Substitutions in a nanobody interface with a PH domain-like protein

The surface covered by this nanobody combines a greasy patch on neighboring strands, rich in aromatic and branched side chains, with a polar loop and a few charged residues at its edges. The target is a PH domain-like protein from Neocallimastigaceae. Structures and binding outcomes alike were computed from predicted interfaces; none has been measured.

Target sequence: MDTAQKHAINLSVLKRYDNSITTIIESSSHVVVYSFEPSLQTWKKKGIEGTMFIFRRTKEPTTGFLVMNRLTPDNLIVYITSNMEIEISGDFVIYKTADDDVNGLWIYEAKDRERVGALLQEYALKI
Starting nanobody: QVQLQESGGGLVQAGGSLRLSCAASGRIYLIITVGWFRQAPGKEREFVAAINQIEDETNYADSVKGRFTISRDNAKNTVYLQMNSLKPEDTAVYYCAAKSGPRSTSEYEYWGQGTQVTVSS

A model of the two together, with the target as the first chain:
Amino acid sequence: MDTAQKHAINLSVLKRYDNSITTIIESSSHVVVYSFEPSLQTWKKKGIEGTMFIFRRTKEPTTGFLVMNRLTPDNLIVYITSNMEIEISGDFVIYKTADDDVNGLWIYEAKDRERVGALLQEYALKI
Amino acid sequence: QVQLQESGGGLVQAGGSLRLSCAASGRIYLIITVGWFRQAPGKEREFVAAINQIEDETNYADSVKGRFTISRDNAKNTVYLQMNSLKPEDTAVYYCAAKSGPRSTSEYEYWGQGTQVTVSS
């Protein structure tokens, strides 16, 4: 299956989850999602691990990311809001949601880390 | 951001034991991997041991395997290096370092000031 065919299939899958999605901006094949537990002062896996897609859609917020979970049917979808706090630190992209929950994306592929982190920061800064 | 402070260094006879501590403060969620490094006078700094808080993975330099054990106490935000069967060649300044990545690949971002370990024969 060639790259164009894989892209079309992935987009159709994303549209099943959110039919307003129009574009896959970037992907990374192996991303593990973590949450920080303040009471335990440690990071814990969220049980979500798989291919991450950064996407554009027609509704506000117009960008987001989805992790297509290999472990269970429960995927992660996050819509990138203005001024969402995103920090790149080593292999880890740390993002805070509006409720001040601290989450992390562990990006296995070294070549993807800077690009994915920078795109997320860019989209969070746009008004 | 993150501050690291080592303690537990000192003078010990060959064959003895010491436990080093690395206490962390500040933005704790940035600390995914904690490593111990050491530097003897006139030598390059070398890796000793590391612990990854996410995957519970430990790694050791070949020179310390079986003698040193790295461990973590999350409630105290402290990583320990238990050093047994110490040898004169273990004499060095020991540094604690931390990074937000789970493993190996990139530079450690945060460094302590170091603690002296001296092993006499």

Numbering runs sequentially along each chain and is not an antibody scheme. In the starting model, the binder's CDR1 placed Y29 on target residues F36, I94 and V102, I32 on W43 and F92, and R27 in a salt bridge with E87. CDR2 added I54 against Y34, W43 and F92, while CDR3 lay along the loop containing S89 and D91. Each round below altered the template, the best design up to that point.

1. The first round combined I28T in CDR1 with P102A in CDR3. I28 had only grazed the target's F36 and Q41, while P102 packed against D91 and W106. The pair was predicted to improve binding and became the template. T28 now hydrogen-bonded to Q41, and the backbone of A102 to D91. A polar threonine probably suits Q41 better than isoleucine did, though the two changes were not separated.

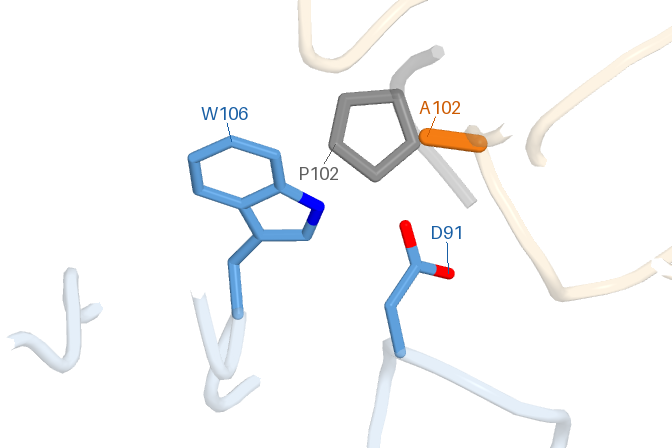
P102A in the binder, with the old side chain in gray, the new one in orange, and target residues D91 and W106 in blue. Only one of the repeated predictions is pictured each time, with dashes for its possible hydrogen bonds; a bond that most other predictions lack is treated as absent in the text.

2. R27Y and G101P came next. R27 formed salt bridges with the target's E85 and E87, and the backbone of G101 hydrogen-bonded to S89. Predicted affinity decreased sharply, so the template stayed. The model gave no dependable placement for either new residue. Tyrosine lacks the positive charge that had faced the two glutamates, a likely contributor, but the proline may have mattered as much.

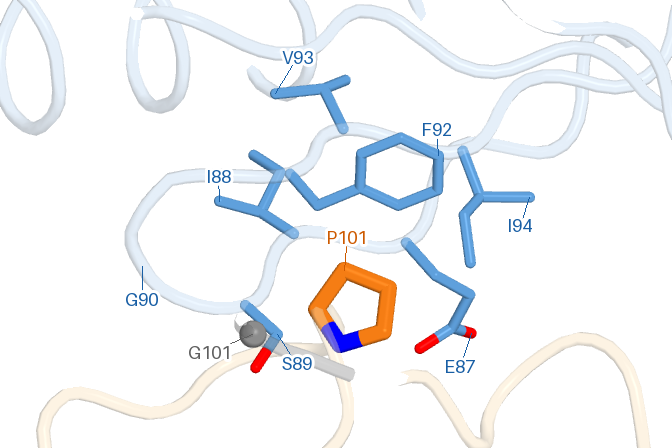
G101P laid onto the earlier design's pose, near target residues E87 to G90, F92, V93 and I94.

3. This round joined R27S, I32F and E109R. In the template, R27 paired with E85 and E87, I32 packed on W43 and F92, and E109 hydrogen-bonded to S89. The trio was predicted to impair binding and was dropped. Its contacts could not be modelled reliably. Serine, being uncharged, cannot replace arginine's salt bridges, which may explain part of the loss.

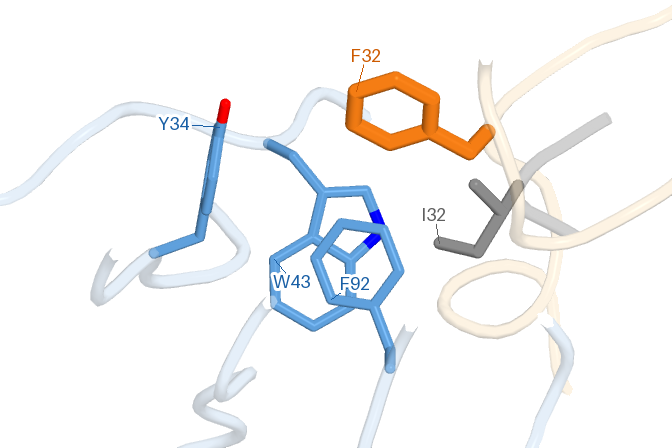
I32F in the binder, with target residues Y34, W43 and F92.

4. Y29N, A102W and R103I were tested together. Y29 covered F36, I94 and V102 and made a backbone hydrogen bond to W43; A102's backbone bonded to D91; R103 packed against D91 and R113, despite sharing R113's charge. The combination was computed to be strongly unfavorable, and the template was kept. No trustworthy pose emerged. Small, polar asparagine is probably a poor substitute for tyrosine over that greasy patch.

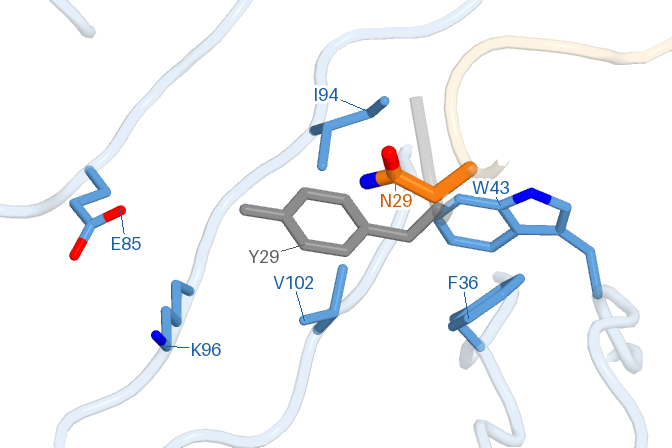
Y29N in the binder, with target residues F36, W43, E85, I94, K96 and V102.

5. Two CDR1 positions changed here, through L30N and I32V. L30 packed on E87, and I32 on W43 and F92. The variant was much less likely to bind, by the model, and was set aside. The new contacts were too uncertain to read. Both replacements offer less hydrophobic surface than the originals, a plausible reason for the drop.

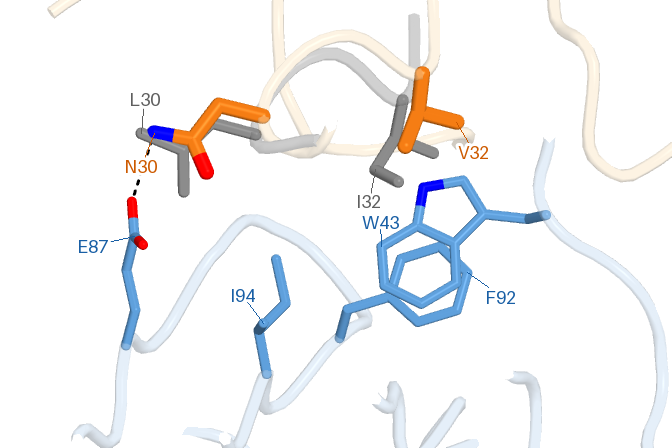
L30N and I32V in the binder, with target residues W43, E87, F92 and I94.

6. Q53T in CDR2 was joined by S100D and G101S in CDR3. Q53 packed on W43 and hydrogen-bonded to T42 and to W43's backbone; S100 packed on S89, and the backbones of S100 and G101 both bonded to it. Together the substitutions were predicted to be beneficial, and they were carried forward. D100 now bonded to S89 and to G90's backbone, S101 bonded to D91, and T53 kept a backbone bond to T42. Elsewhere, Y29 gained contacts with W43 and K96, while R27 lost E85 but kept E87. The added polar groups in CDR3 seem well matched to this loop.

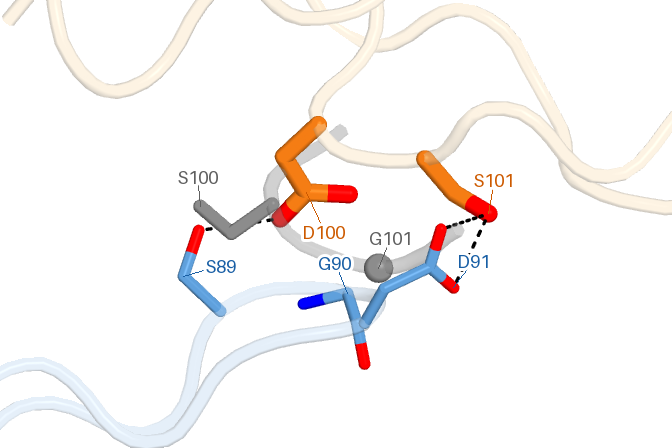
S100D and G101S in the binder, with target residues S89, G90 and D91.

7. Y29W and L30K followed. Y29 now packed on F36, W43, I94, K96 and V102, with hydrogen bonds to K96 and, through its backbone, to W43; L30 made only slight contact with E87, S89 and I94. Predicted affinity fell steeply, leaving the template unchanged. Neither new side chain had a well-defined position. Tryptophan keeps an aromatic surface but is bulkier and lacks tyrosine's hydroxyl, which may have counted against it.

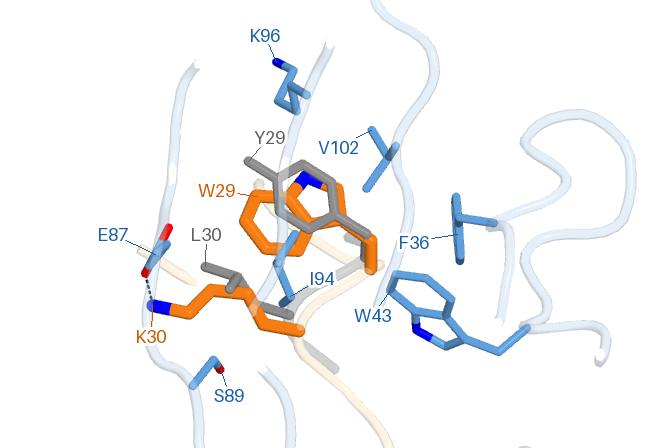
Y29W and L30K in the binder, with target residues F36, W43, E87, S89, I94, K96 and V102.

8. In CDR3, D100W was paired with R103S. D100 bonded to S89 and G90's backbone, while R103 held a salt bridge with D91, close to the like-charged R113. The round was predicted to be highly deleterious, and the substitutions were discarded. The model offered no firm contacts. A large, uncharged tryptophan is probably ill suited to the place of a compact acid beside S89 and G90.

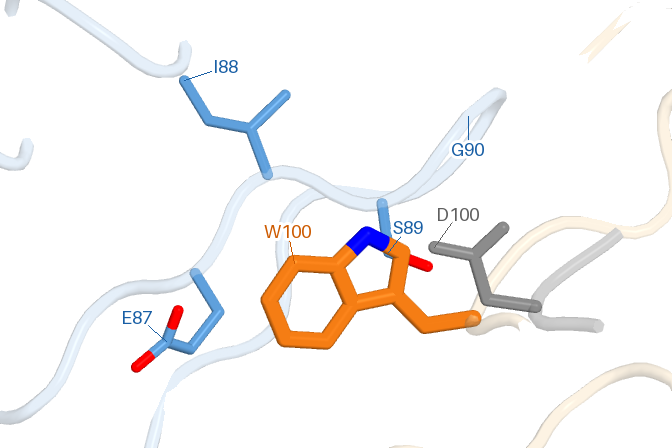
D100W in the binder, with target residues E87, I88, S89 and G90.

9. T28I, D100S and S101G restored three residues of the starting design. T28 hydrogen-bonded to Q41, D100 to S89 and G90's backbone, and S101 to D91. Binding was predicted to be severely impaired, and the template held. The new interface was not resolved with confidence. Isoleucine and glycine have no polar side-chain group to replace the lost bonds, a likely part of the explanation.

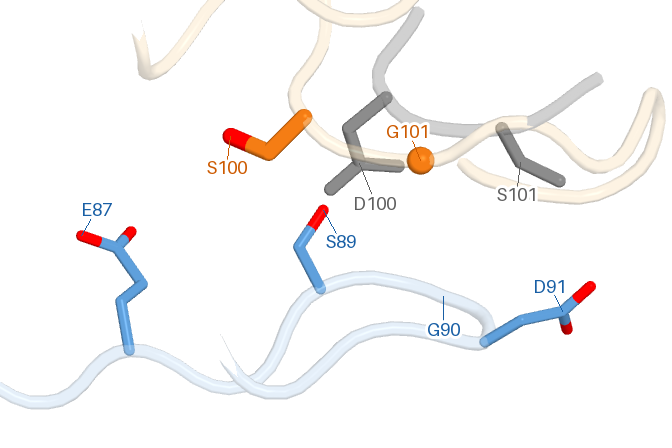
D100S and S101G in the binder, with target residues E87, S89, G90 and D91.

10. T28S and L30Y returned to CDR1, where T28 bonded to Q41 and L30 lightly touched E87, S89 and I94. The pair was computed to be unfavorable and was not adopted. Yet S28 retained the bond to Q41, and Y30 gained both packing and a hydrogen bond with E87. The only listed loss was a bond from framework residue N77 to Q41, so the contacts do not clearly account for the result.

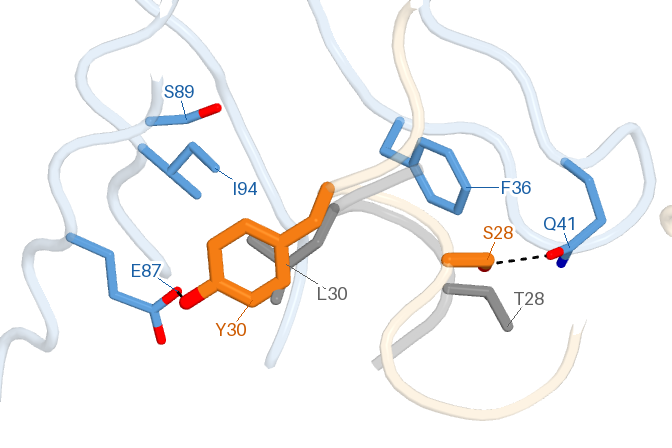
L30Y and T28S in the binder, with target residues F36, Q41, E87, S89 and I94.

11. Y29V, I32M and D100R altered three contact residues at once. Y29 spanned the patch from F36 to V102 and bonded to K96, I32 packed on F92, and D100 bonded to S89 and G90's backbone. This variant was far less likely to bind, by the model, so the template remained. Its contacts were left unsettled. Valine has neither the ring nor the hydroxyl of tyrosine, which could explain some of the damage.

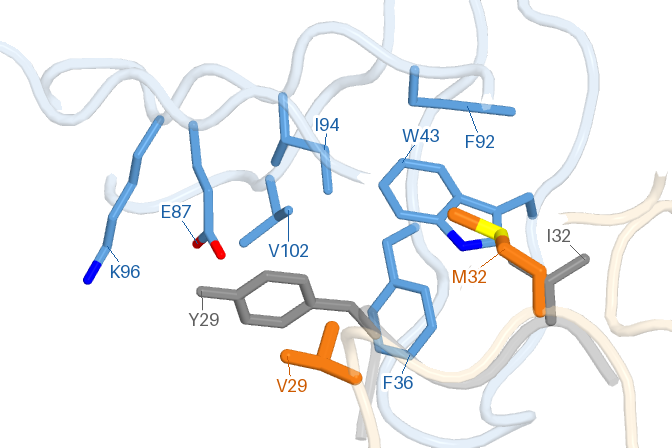
Y29V and I32M in the binder, with target residues F36, W43, E87, F92, I94, K96 and V102.

12. Y29N was tried again, now with L30I. Y29 still held the greasy patch and K96, while L30 sat lightly near E87, S89 and I94. The outcome was a large predicted loss of affinity, and neither substitution was kept. Again there was no clear pose to inspect. Losing the aromatic ring is a plausible contributor, though the pair was not split.

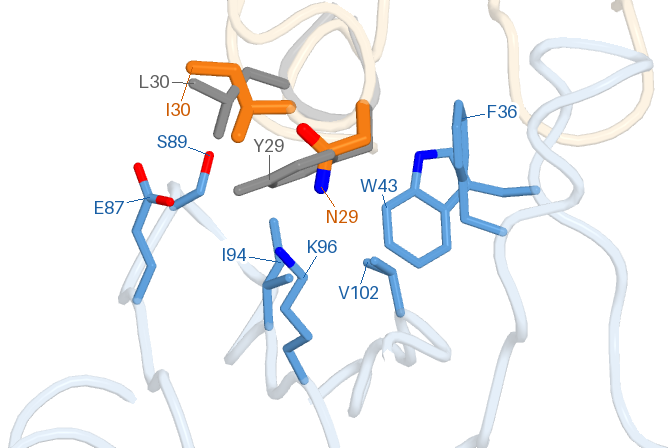
Y29N and L30I in the binder, with target residues F36, W43, E87, S89, I94, K96 and V102.

13. E55D in CDR2 and E109Q in CDR3 changed residues with no steady target contact in the template. The pair was predicted to improve binding and was carried forward. Neither D55 nor Q109 gained a lasting contact, so the interface offers no explanation.

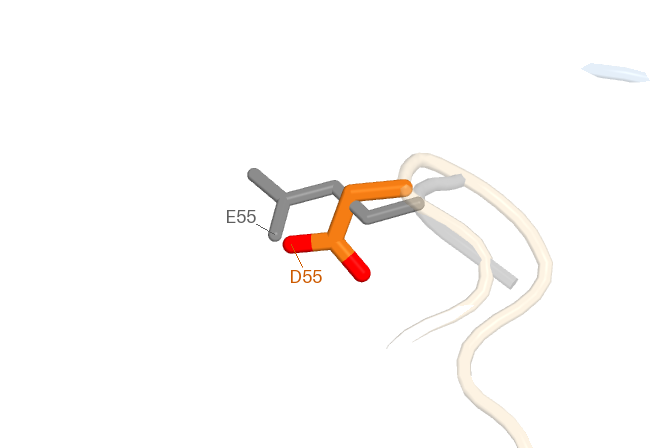
E55D in the binder, with no target residue close enough to be drawn.

14. S104E, T105D and E107T changed a stretch of CDR3 that also lacked steady contact with the target. Predicted affinity increased, and all three entered the template. The new residues still did not touch the target; S101 gained packing on G90, but that small shift does not establish a cause.

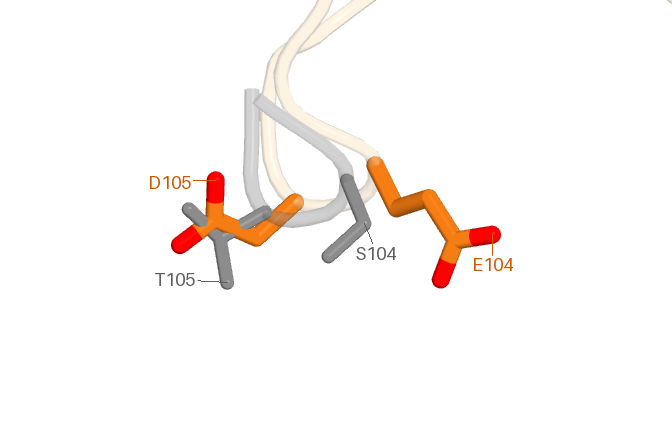
S104E and T105D in the binder, with no target residue close enough to be drawn.

15. T53D and I54G altered CDR2. T53 made a backbone hydrogen bond to T42, and I54 packed on W43 and F92. The result was predicted to be strongly deleterious, and the template was retained. D53 bonded to and packed on T42, but G54 only brushed T42. R72 also lost its bond to Q41's backbone, and R27 came near the like-charged K96. Glycine has no side chain with which to cover the two aromatics, a likely reason for the loss.

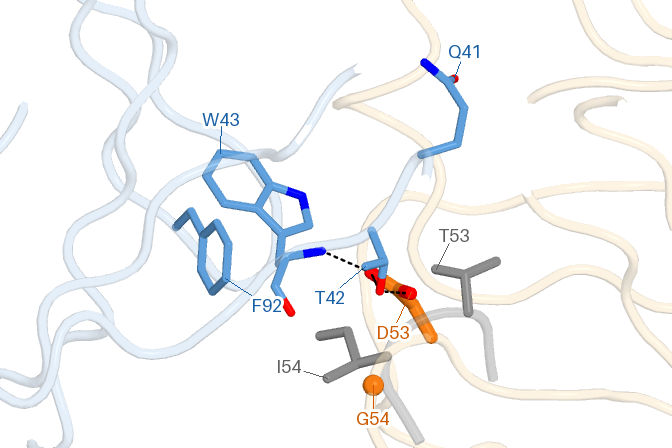
T53D and I54G in the binder, with target residues Q41, T42, W43 and F92.

16. Y29F was combined with A102K. Y29 packed across F36, W43, I94, K96 and V102 and hydrogen-bonded to E87 and K96; A102's backbone bonded to D91. Binding was predicted to be greatly impaired, and the template stood. F29 kept F36, I94, V102 and the backbone bond to W43, but lost the bonds to E87 and K96. K102 kept its backbone bond and packed on W106. The missing hydroxyl probably hurt, though I54 also lost W43 and S101 lost G90.

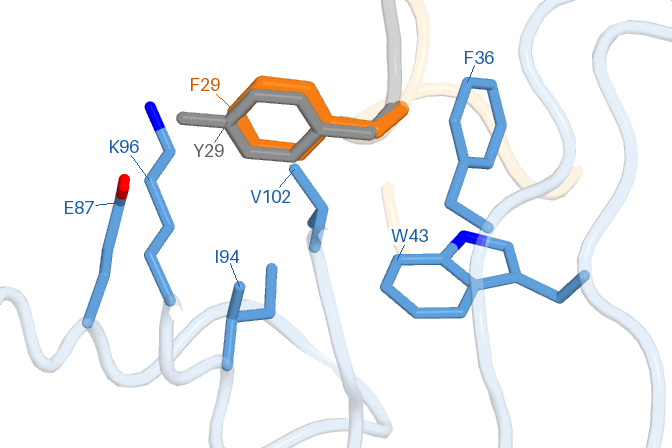
Y29F in the binder, with target residues F36, W43, E87, I94, K96 and V102.

17. Y29F reappeared with D100S. Y29 held the same contacts as before, while D100 packed on S89, bonded to G90's backbone, and made backbone-to-backbone bonds with G90 and D91. The pair was computed to be highly unfavorable and was rejected. F29 kept the greasy contacts but again lost E87 and K96; S100 bonded only to S89, and S101 no longer packed on G90. Fewer polar contacts are the likely common thread.

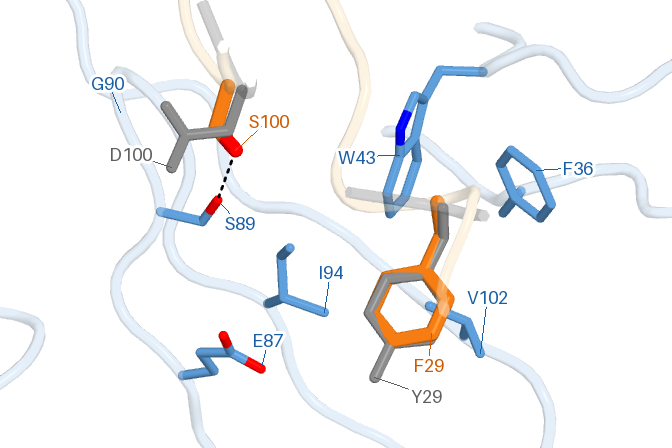
Y29F and D100S in the binder, with target residues F36, W43, E87, S89, G90, I94 and V102.

The best design overall was the template set in round 14, predicted to bind far better than the starting nanobody. It carries I28T, Q53T, E55D, S100D, G101S, P102A, S104E, T105D, E107T and E109Q.

Final nanobody: QVQLQESGGGLVQAGGSLRLSCAASGRTYLIITVGWFRQAPGKEREFVAAINTIDDETNYADSVKGRFTISRDNAKNTVYLQMNSLKPEDTAVYYCAAKDSAREDSTYQYWGQGTQVTVSS

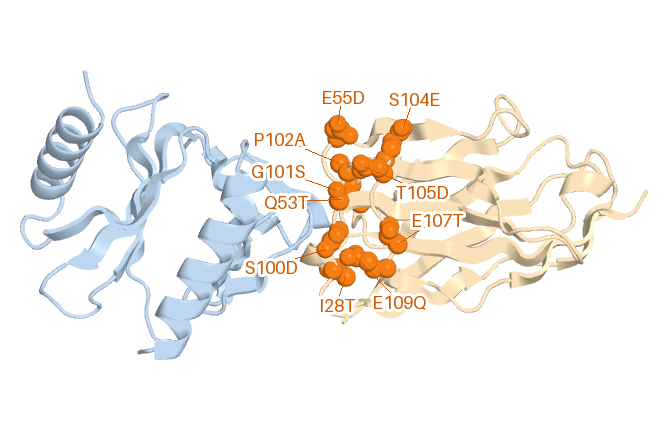
The whole final complex, with the target in pale blue, the binder in pale orange, and side chains that differ from the start as orange spheres.

For this target, the predictions favor a binder built around tyrosine at 29, whose ring covers F36, W43, I94 and V102 while its hydroxyl serves E87 and K96. Asparagine, valine, tryptophan and phenylalanine all fared much worse there, though always alongside other substitutions. Isoleucines at 32 and 54 supply hydrophobic cover for F92, with I54 also reaching W43; the alternatives tried belonged to losing combinations. Position 27 appears to want a positive charge facing E87, and position 28 a small polar residue near Q41, with threonine favored over serine only in a mixed round.

Along the S89 to D91 loop, the predictions favor aspartate at 100, serine at 101 and a small residue at 102 whose backbone can reach D91. Bulky or positively charged replacements at 100 are best avoided, as are proline and glycine at 101, with the caution that none was tested alone. The evidence at 30 and 103 is harder to interpret, because every change there came in a losing combination and the contacts were slight or mixed. Finally, the gains at 55, 104, 105, 107 and 109 suggest that residues outside the contact surface deserve testing, even when the model cannot say why they help.